# Designing a nanobody against a DUF3892 domain-containing protein

The target is a DUF3892 domain-containing protein from an unclassified Schubertvirus.

Target sequence: MAIKLTITVGDETKVHAAGCADLRKARTRAEAYNGYITISFPEGTDERAIWIDHNEDFLREAFDMGEEHPENAAWPLTFLPCSHEAGVVKNPDRTWTEADQNA

Starting nanobody, numbered sequentially along the chain: QVQLVESGGGLVQAGGSLRLSCAASGRDLSDDTMGWFRQAPGKEREFVAAIKSNGLIEYYADSVKGRFTISRDNAKNTVYLQMNSLKPEDTAVYYCAAGRYAGRPYLPESYDYWGQGTQVTVSS

Backbone model:
């Protein structure tokens, strides 16, 4: 089954399960212009895969520029507990390597 | 000389369905993130949907989730937008876009190539 998530896009990027209760509160406060994006990921997707997906352009560009730590160019994501309940596998790894660049 | 050409727009009654197509020439889309945006008169261009190059990761604006489905057919170098349960608020010119490594596909700045647009009009 695909994992269905909603991100809220503002000063901080947060990852919720679709239908999450905290998401309902955010909607009533009219945050950010489109505010909410629904994303579908394959079953078994982990936090690192989502972080890469969201930041791929920044990570690849920083690596190409010769940055020692390309991951410093990445936009951070905050995974709320409901995202894990929806099936996102926890993975705190936030590194970008030559193998990732070549994939 | 990359070209993206949208088709499938038209006039439809509320509650109806349309399927938009975006065919590419001059570029193999299989490595691209593909996106659909729309613009109604007097409004800013708005994100609708996107699909990553692997075909497994799909993004939807909240306003269309559950009603619209994005898909791709690599053999035809084409991306589709199936639009169901159409509302008058969906009336707009719909644009197809392509970009490699578009990490934030809901942003127009993530895309390098744009189509000319196809008109969708939903009557009440």
């Amino acid at each position: 089954m695909a994992i269905k998530l909603t991100i809220t896009v503002g000063d901080e990027t947060k990852v919720h399960a679709a239908g999450c209760a905290d998401l309902r509160k955010a909607r009533t406060r009219a945050e950010a212009y489109n505010g909410y994006i629904t994303i579908s990921f394959p079953e078994g997707t982990d936090e690192r895969a989502i972080w890469i997906d969201h930041n791929e352009d920044f990570l690849r560009e920083a690596f190409d520029m010769g940055e020692e730590h390309p991951e410093n160019a990445a936009w951070p994501l905050t995974f709320l507990p409901c995202s894990h309940e929806a099936g996102v596998v926890k993975n705190p790894d936030r590194t970008w390597t030559e193998a990732d660049q070549n994939a | 000389q990359v070209q993206l050409v949208e088709s499938g727009g038209g006039l439809v009654q509320a509650g109806g369905s349309l399927r938009l197509s975006c065919a590419a020439s001059g570029r193999d889309l299989s490595d691209d993130t593909m996106g659909w945006f729309r613009q109604a008169p007097g409004k800013e261009r708005e994100f609708v949907a996107a699909i990553k190059s692997n075909g497994l990761i799909e993004y939807y604006a909240d306003s269309v989730k559950g009603r619209f489905t994005i898909s791709r057919d690599n053999a035809k170098n084409t991306v589709y937008l199936q639009m169901n349960s159409l509302k008058p608020e969906d009336t707009a010119v719909y644009y197809c876009a392509a970009g490699r490594y578009a990490g934030r596909p809901y942003l127009p700045e993530s895309y390098d190539y744009w189509g000319q647009g196809t008109q969708v009009t939903v009557s009440s």

Every structure and binding effect described here is a computational prediction, not a measurement.

## CDR1 and CDR3

Problem: Binder D28, in CDR1, has no lasting contact with the target. What does D28T do?

Solution: Predicted affinity is essentially unchanged, probably because threonine does not engage the target either. The starting design remains the current lead.

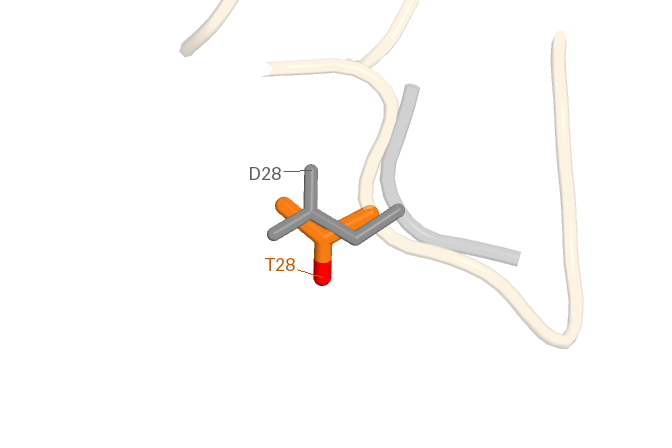
D28T is shown with the old side chain gray and the new one orange; target residues, blue in other close-ups, are too distant to appear. Throughout, dashed lines are the polar contacts of just the one model drawn; the text counts only contacts that most of the models share.

Problem: Binder R104, in CDR3, rests against H54 and F58 of a target helix. How does R104L fare?

Solution: Predicted affinity decreases sharply, and the mutant cannot be placed reliably on the target. Leucine may lack the reach and charged tip that suit arginine to these rings.

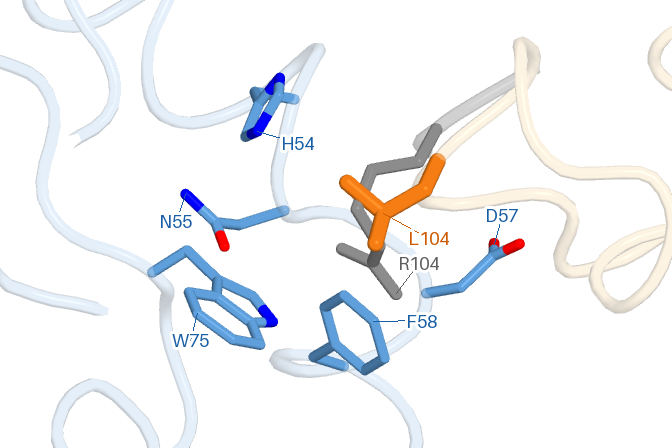
R104L appears with target H54, N55, D57, F58 and W75.

## The target's strand and helix

Problem: Binder Y59, in CDR2, lies on target strand residues I37 and I39 and hydrogen-bonds to target D53. Binder Y101 meets the target helix at E56, D57 and R60. What follows from Y59H with Y101N?

Solution: The predicted effect is strongly negative, with no dependable bound structure. Smaller polar side chains may cover these surfaces poorly, though neither replacement is tested alone.

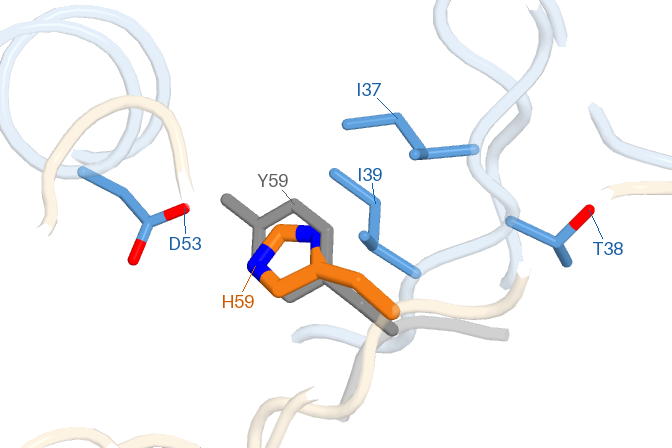
Y59H appears with target I37, T38, I39 and D53.

Problem: Binder E58 pairs its backbone with target S40, while binder Y101 touches target E56, D57 and R60. What do E58L and Y101G do together?

Solution: The predicted effect is about neutral, so the current lead stays. Leucine keeps the backbone bond and adds packing against target S40, while glycine only grazes target D57. Either the tyrosine ring matters little or the replacements offset each other.

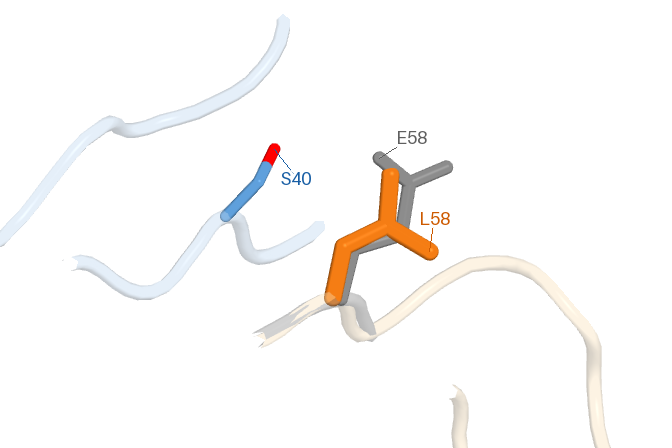
E58L is shown beside target S40.

Problem: Binder E58 bonds to the backbone of target S40, and binder G103 only brushes target D53, H54, E56 and D57. What happens with E58M and G103N?

Solution: Predicted affinity increases greatly, and this mutant becomes the current lead. Methionine retains the backbone bond and leans on target S40, while asparagine settles against target H54 and D57. Binder D62 loses its salt bridge to target R27, binder K65 is no longer near that like charge, and binder R104 leaves target F58. Fuller packing plausibly explains the gain, but neither replacement can take sole credit.

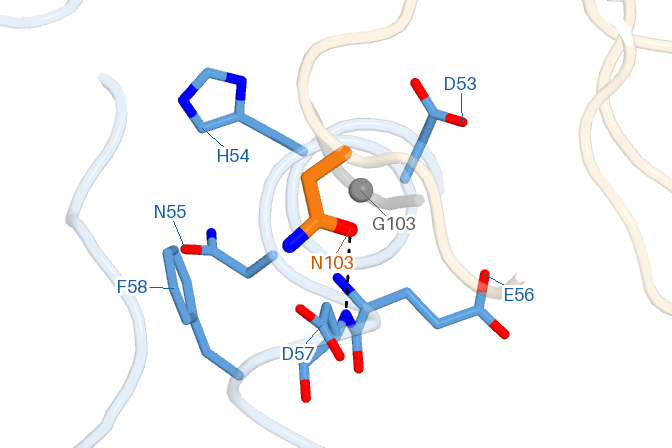
G103N is shown with target helix residues D53 through F58.

Problem: Binder I57 sits against target F41 and D53, and binder Y101 lies along the target helix near E56 and D57. What is the effect of I57W with Y101D?

Solution: Predicted affinity decreases steeply, and no trustworthy complex emerges. Tryptophan may be too bulky, or aspartate may be repelled by the acidic helix.

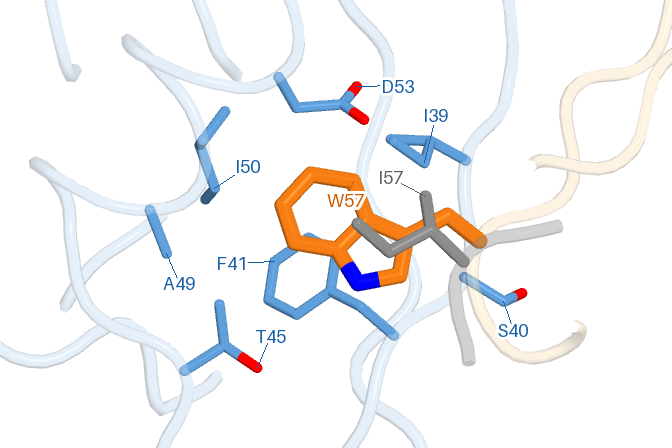
I57W appears with target I39, S40, F41, T45, A49, I50 and D53.

## CDR3 and CDR1 side chains

Problem: In the current lead, binder Y106 touches target N34 and I37. What does Y106H do?

Solution: This replacement has a large negative predicted effect and leaves the binding arrangement uncertain. The smaller, more polar histidine probably covers hydrophobic target I37 less well.

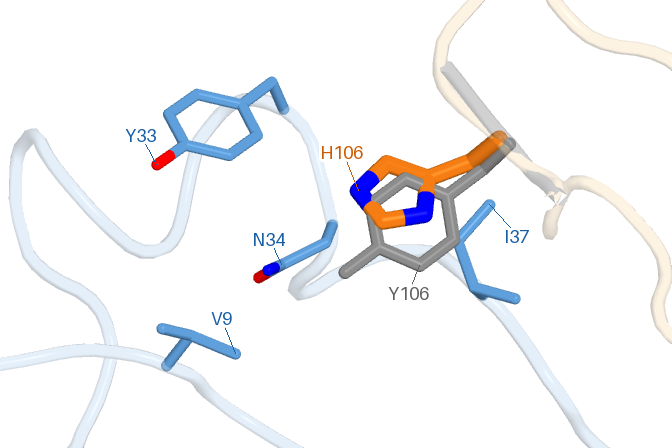
Y106H is overlaid on the current lead's pose with target V9, Y33, N34 and I37.

Problem: Binder D28 still has no regular partner on the target. What does D28T do now that M58 and N103 are in the binder?

Solution: Predicted affinity holds roughly steady, and the replacement is not kept. Threonine again forms no persistent contact, suggesting that this position lies outside the interface.

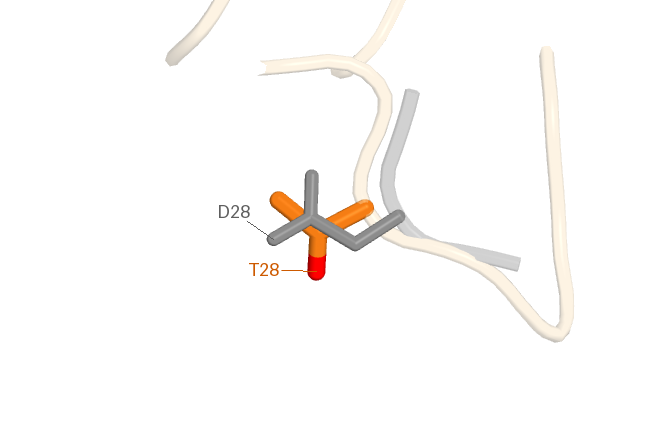
D28T is shown with no target residue near enough to draw.

Problem: Binder R104 now lies against target H54 and hydrogen-bonds to both its side chain and its backbone. How does R104S fare?

Solution: There is a large decrease in predicted affinity. Serine makes no sustained contact, and binder Y101 leaves target E56, although binder D62 regains its salt bridge to target R27. Like leucine, serine is probably too short to stand in for arginine.

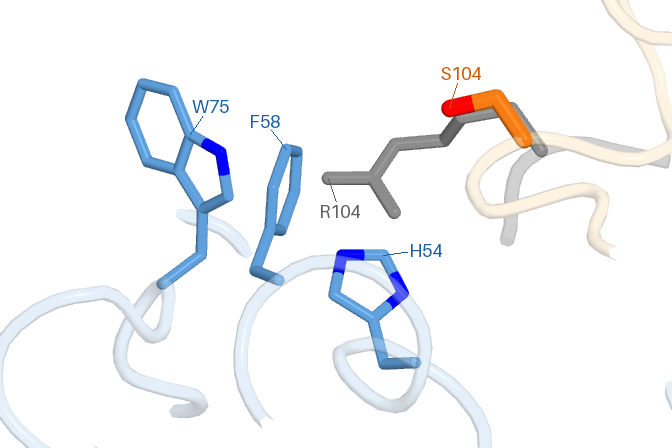
R104S appears with target H54, F58 and W75.

## Around target D53

Problem: Binder I57 contacts target F41 and D53, while binder R104 holds target H54. What comes of I57L with R104G?

Solution: The predicted effect is strongly negative, and the mutant's position on the target is unresolved. Losing arginine could suffice, judging by the single replacements there, so leucine's own effect is unknown.

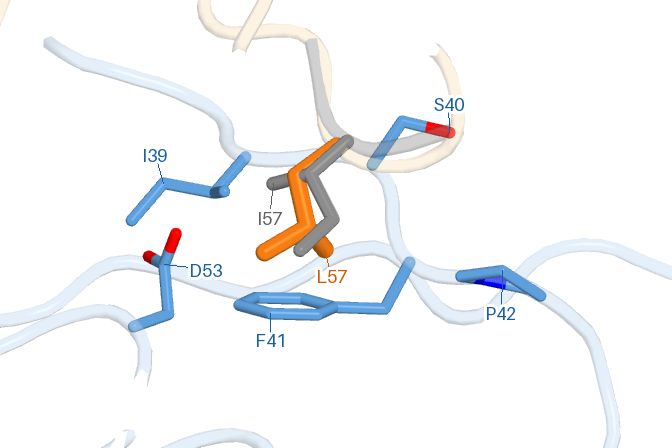
I57L is overlaid on the current lead's pose with target I39, S40, F41, P42 and D53.

Problem: Binder K52 forms a salt bridge with target D53 and hydrogen-bonds to its backbone. Binder N103 rests on target H54 and D57. What do K52R and N103G do?

Solution: Predicted affinity decreases greatly. Arginine preserves both of lysine's interactions, but glycine merely skims the helix. Among other shifts, binder R104 regains target F58 but loses its bond to the backbone of target H54, and binder I57 and Y101 lose target D53 and E56, respectively. Looser helix packing is a plausible cause, though the bulkier arginine may contribute.

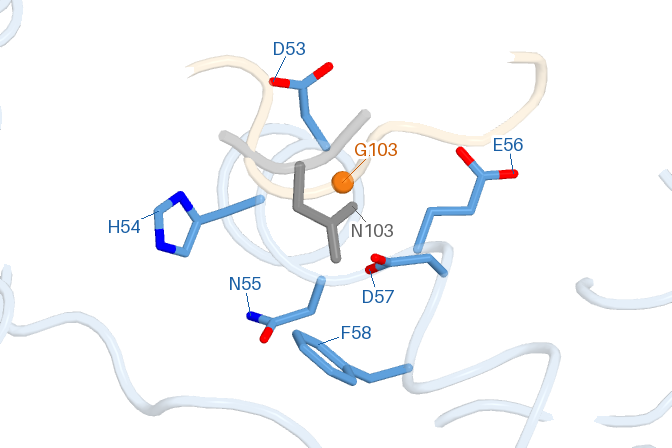
N103G is shown with target D53 through F58.

Problem: Binder I57 meets target F41 and D53, and binder Y59 covers target I37 and I39 while bonding to D53. What about I57H with Y59W?

Solution: A large negative effect is predicted, without a credible bound arrangement. Two new ring shapes may crowd each other, and tryptophan lacks tyrosine's hydroxyl. Their contributions cannot be separated.

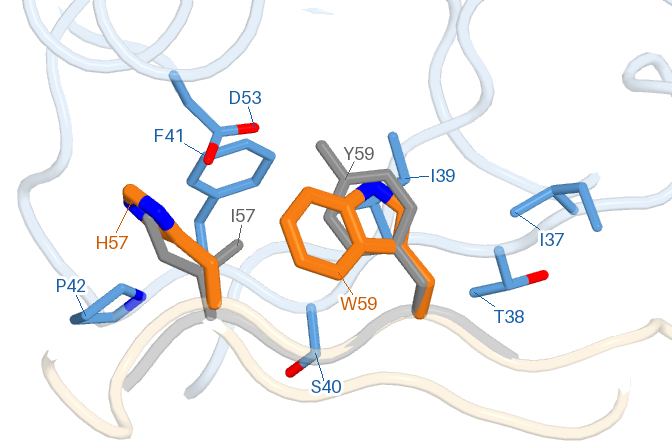
Y59W and I57H are overlaid on the current lead's pose with target I37 through P42 and D53.

Problem: Binder Y59 links target I37 and I39 in the strand to D53 in the helix. What does Y59M do alone?

Solution: Predicted affinity decreases sharply, and the complex cannot be modelled with confidence. Hydrophobicity alone seems insufficient: the site probably favors a flat ring, a hydroxyl for target D53, or both.

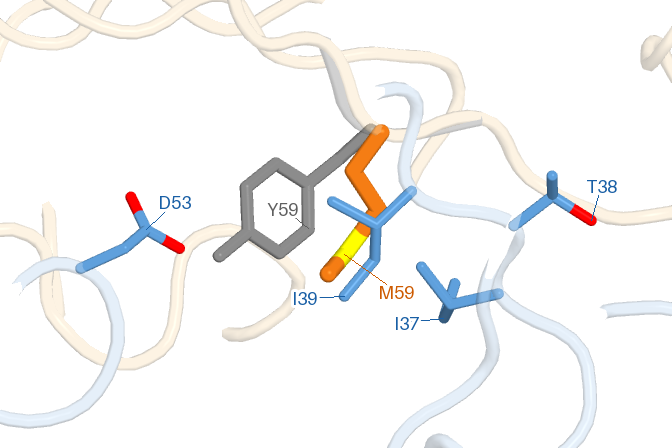
Y59M is overlaid on the current lead's pose with target I37, T38, I39 and D53.

## CDR3 beside target D57

Problem: Binder A102 makes no consistent contact, while binder N103 touches target H54 and D57. How does A102P with N103G fare?

Solution: The predicted effect is heavily negative. Proline just brushes target D57, and glycine's backbone hydrogen-bonds to that residue. Binder Y101 leaves target D57, while binder R104 gains target W75 but loses its bond to the backbone of target H54. Both N103G mutants lose this bond, hinting that a side chain at 103 helps position the arginine, although neither isolates the replacement.

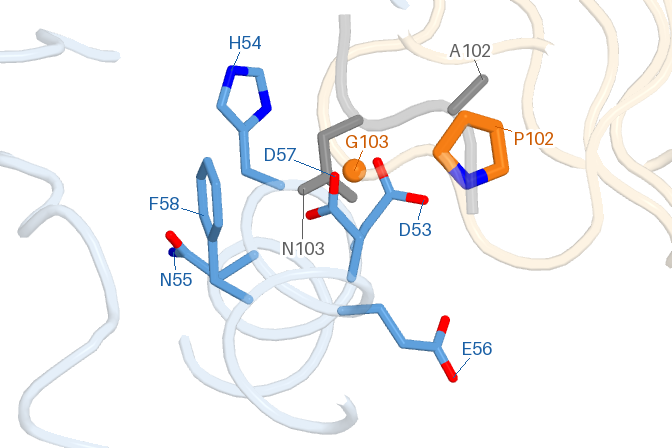
N103G and A102P appear with target D53 through F58.

Problem: Binder N103 lies against target H54 and D57. What does N103T do?

Solution: Predicted affinity increases, making this mutant, which retains E58M, the current lead. Threonine contacts target H54, N55, E56 and D57 and hydrogen-bonds to D57. Binder R104 recovers target F58, while binder Y101 loses target D57. A compact, branched side chain with a hydroxyl appears to fit this polar surface more closely.

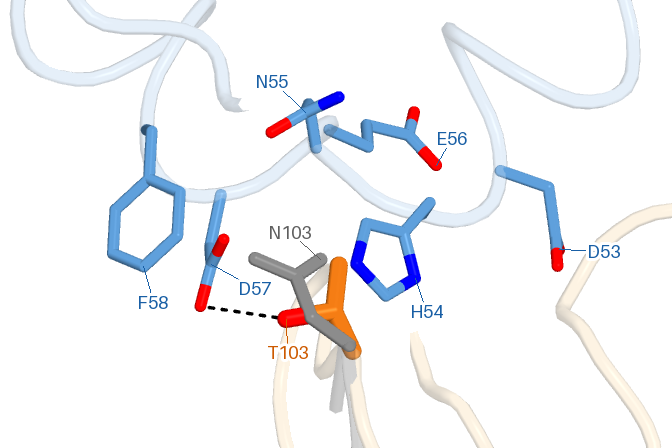
N103T is shown with target D53 through F58.

Problem: Binder I57 touches target F41 and D53, and binder T103 spans target H54 through D57, bonding to D57. What follows from I57E with T103S?

Solution: Predicted affinity decreases greatly, with no reliable placement on the target, so the current lead stands. Glutamate would put a negative charge beside hydrophobic target F41 and acidic D53, while serine gives up threonine's methyl group. Either could contribute.

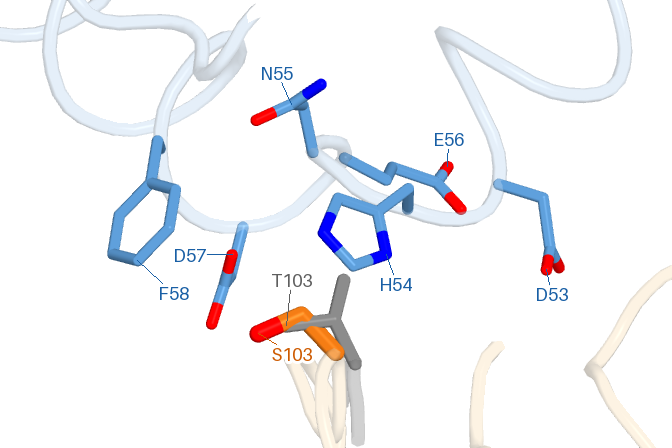
T103S is overlaid on the current lead's pose with target D53 through F58.

## The whole interface

The best design carries E58M and G103T relative to the start. Its predicted affinity is much higher, and its interface is modelled with confidence.

Final sequence: QVQLVESGGGLVQAGGSLRLSCAASGRDLSDDTMGWFRQAPGKEREFVAAIKSNGLIMYYADSVKGRFTISRDNAKNTVYLQMNSLKPEDTAVYYCAAGRYATRPYLPESYDYWGQGTQVTVSS

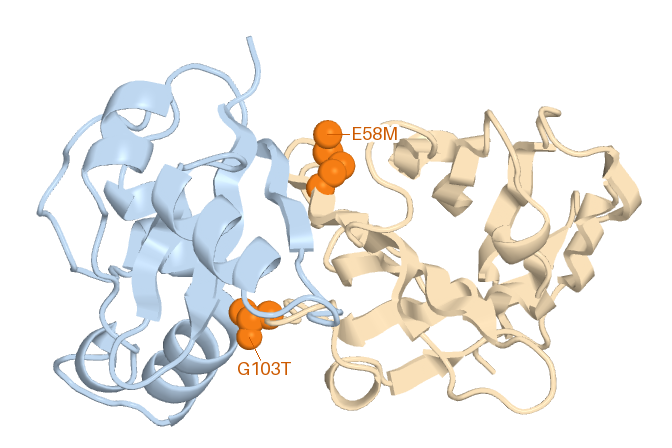
The final complex shows the target in pale blue and the binder in pale orange, with the E58M and G103T side chains as orange spheres.

The predictions favor a binder that engages both the target's strand and its helix. Along the strand, binder M58, Y60 and D62 pair backbones with target S40, T38 and Y36. Binder F47, I57, Y59 and Y106 supply hydrophobic cover for target I37, I39 and F41. At the helix, the predictions favor a positive charge at binder 52 and a tyrosine hydroxyl at 59 for target D53, a compact threonine at 103 for target D57, and a long arginine at 104 for target H54 and F58.

They disfavor shortening binder R104 or giving up the tyrosines at 59 and 106. Replacing binder I57 or returning to glycine at 103 also looks risky, though that evidence comes only from paired replacements. Changing binder D28, away from the interface, offers no predicted gain.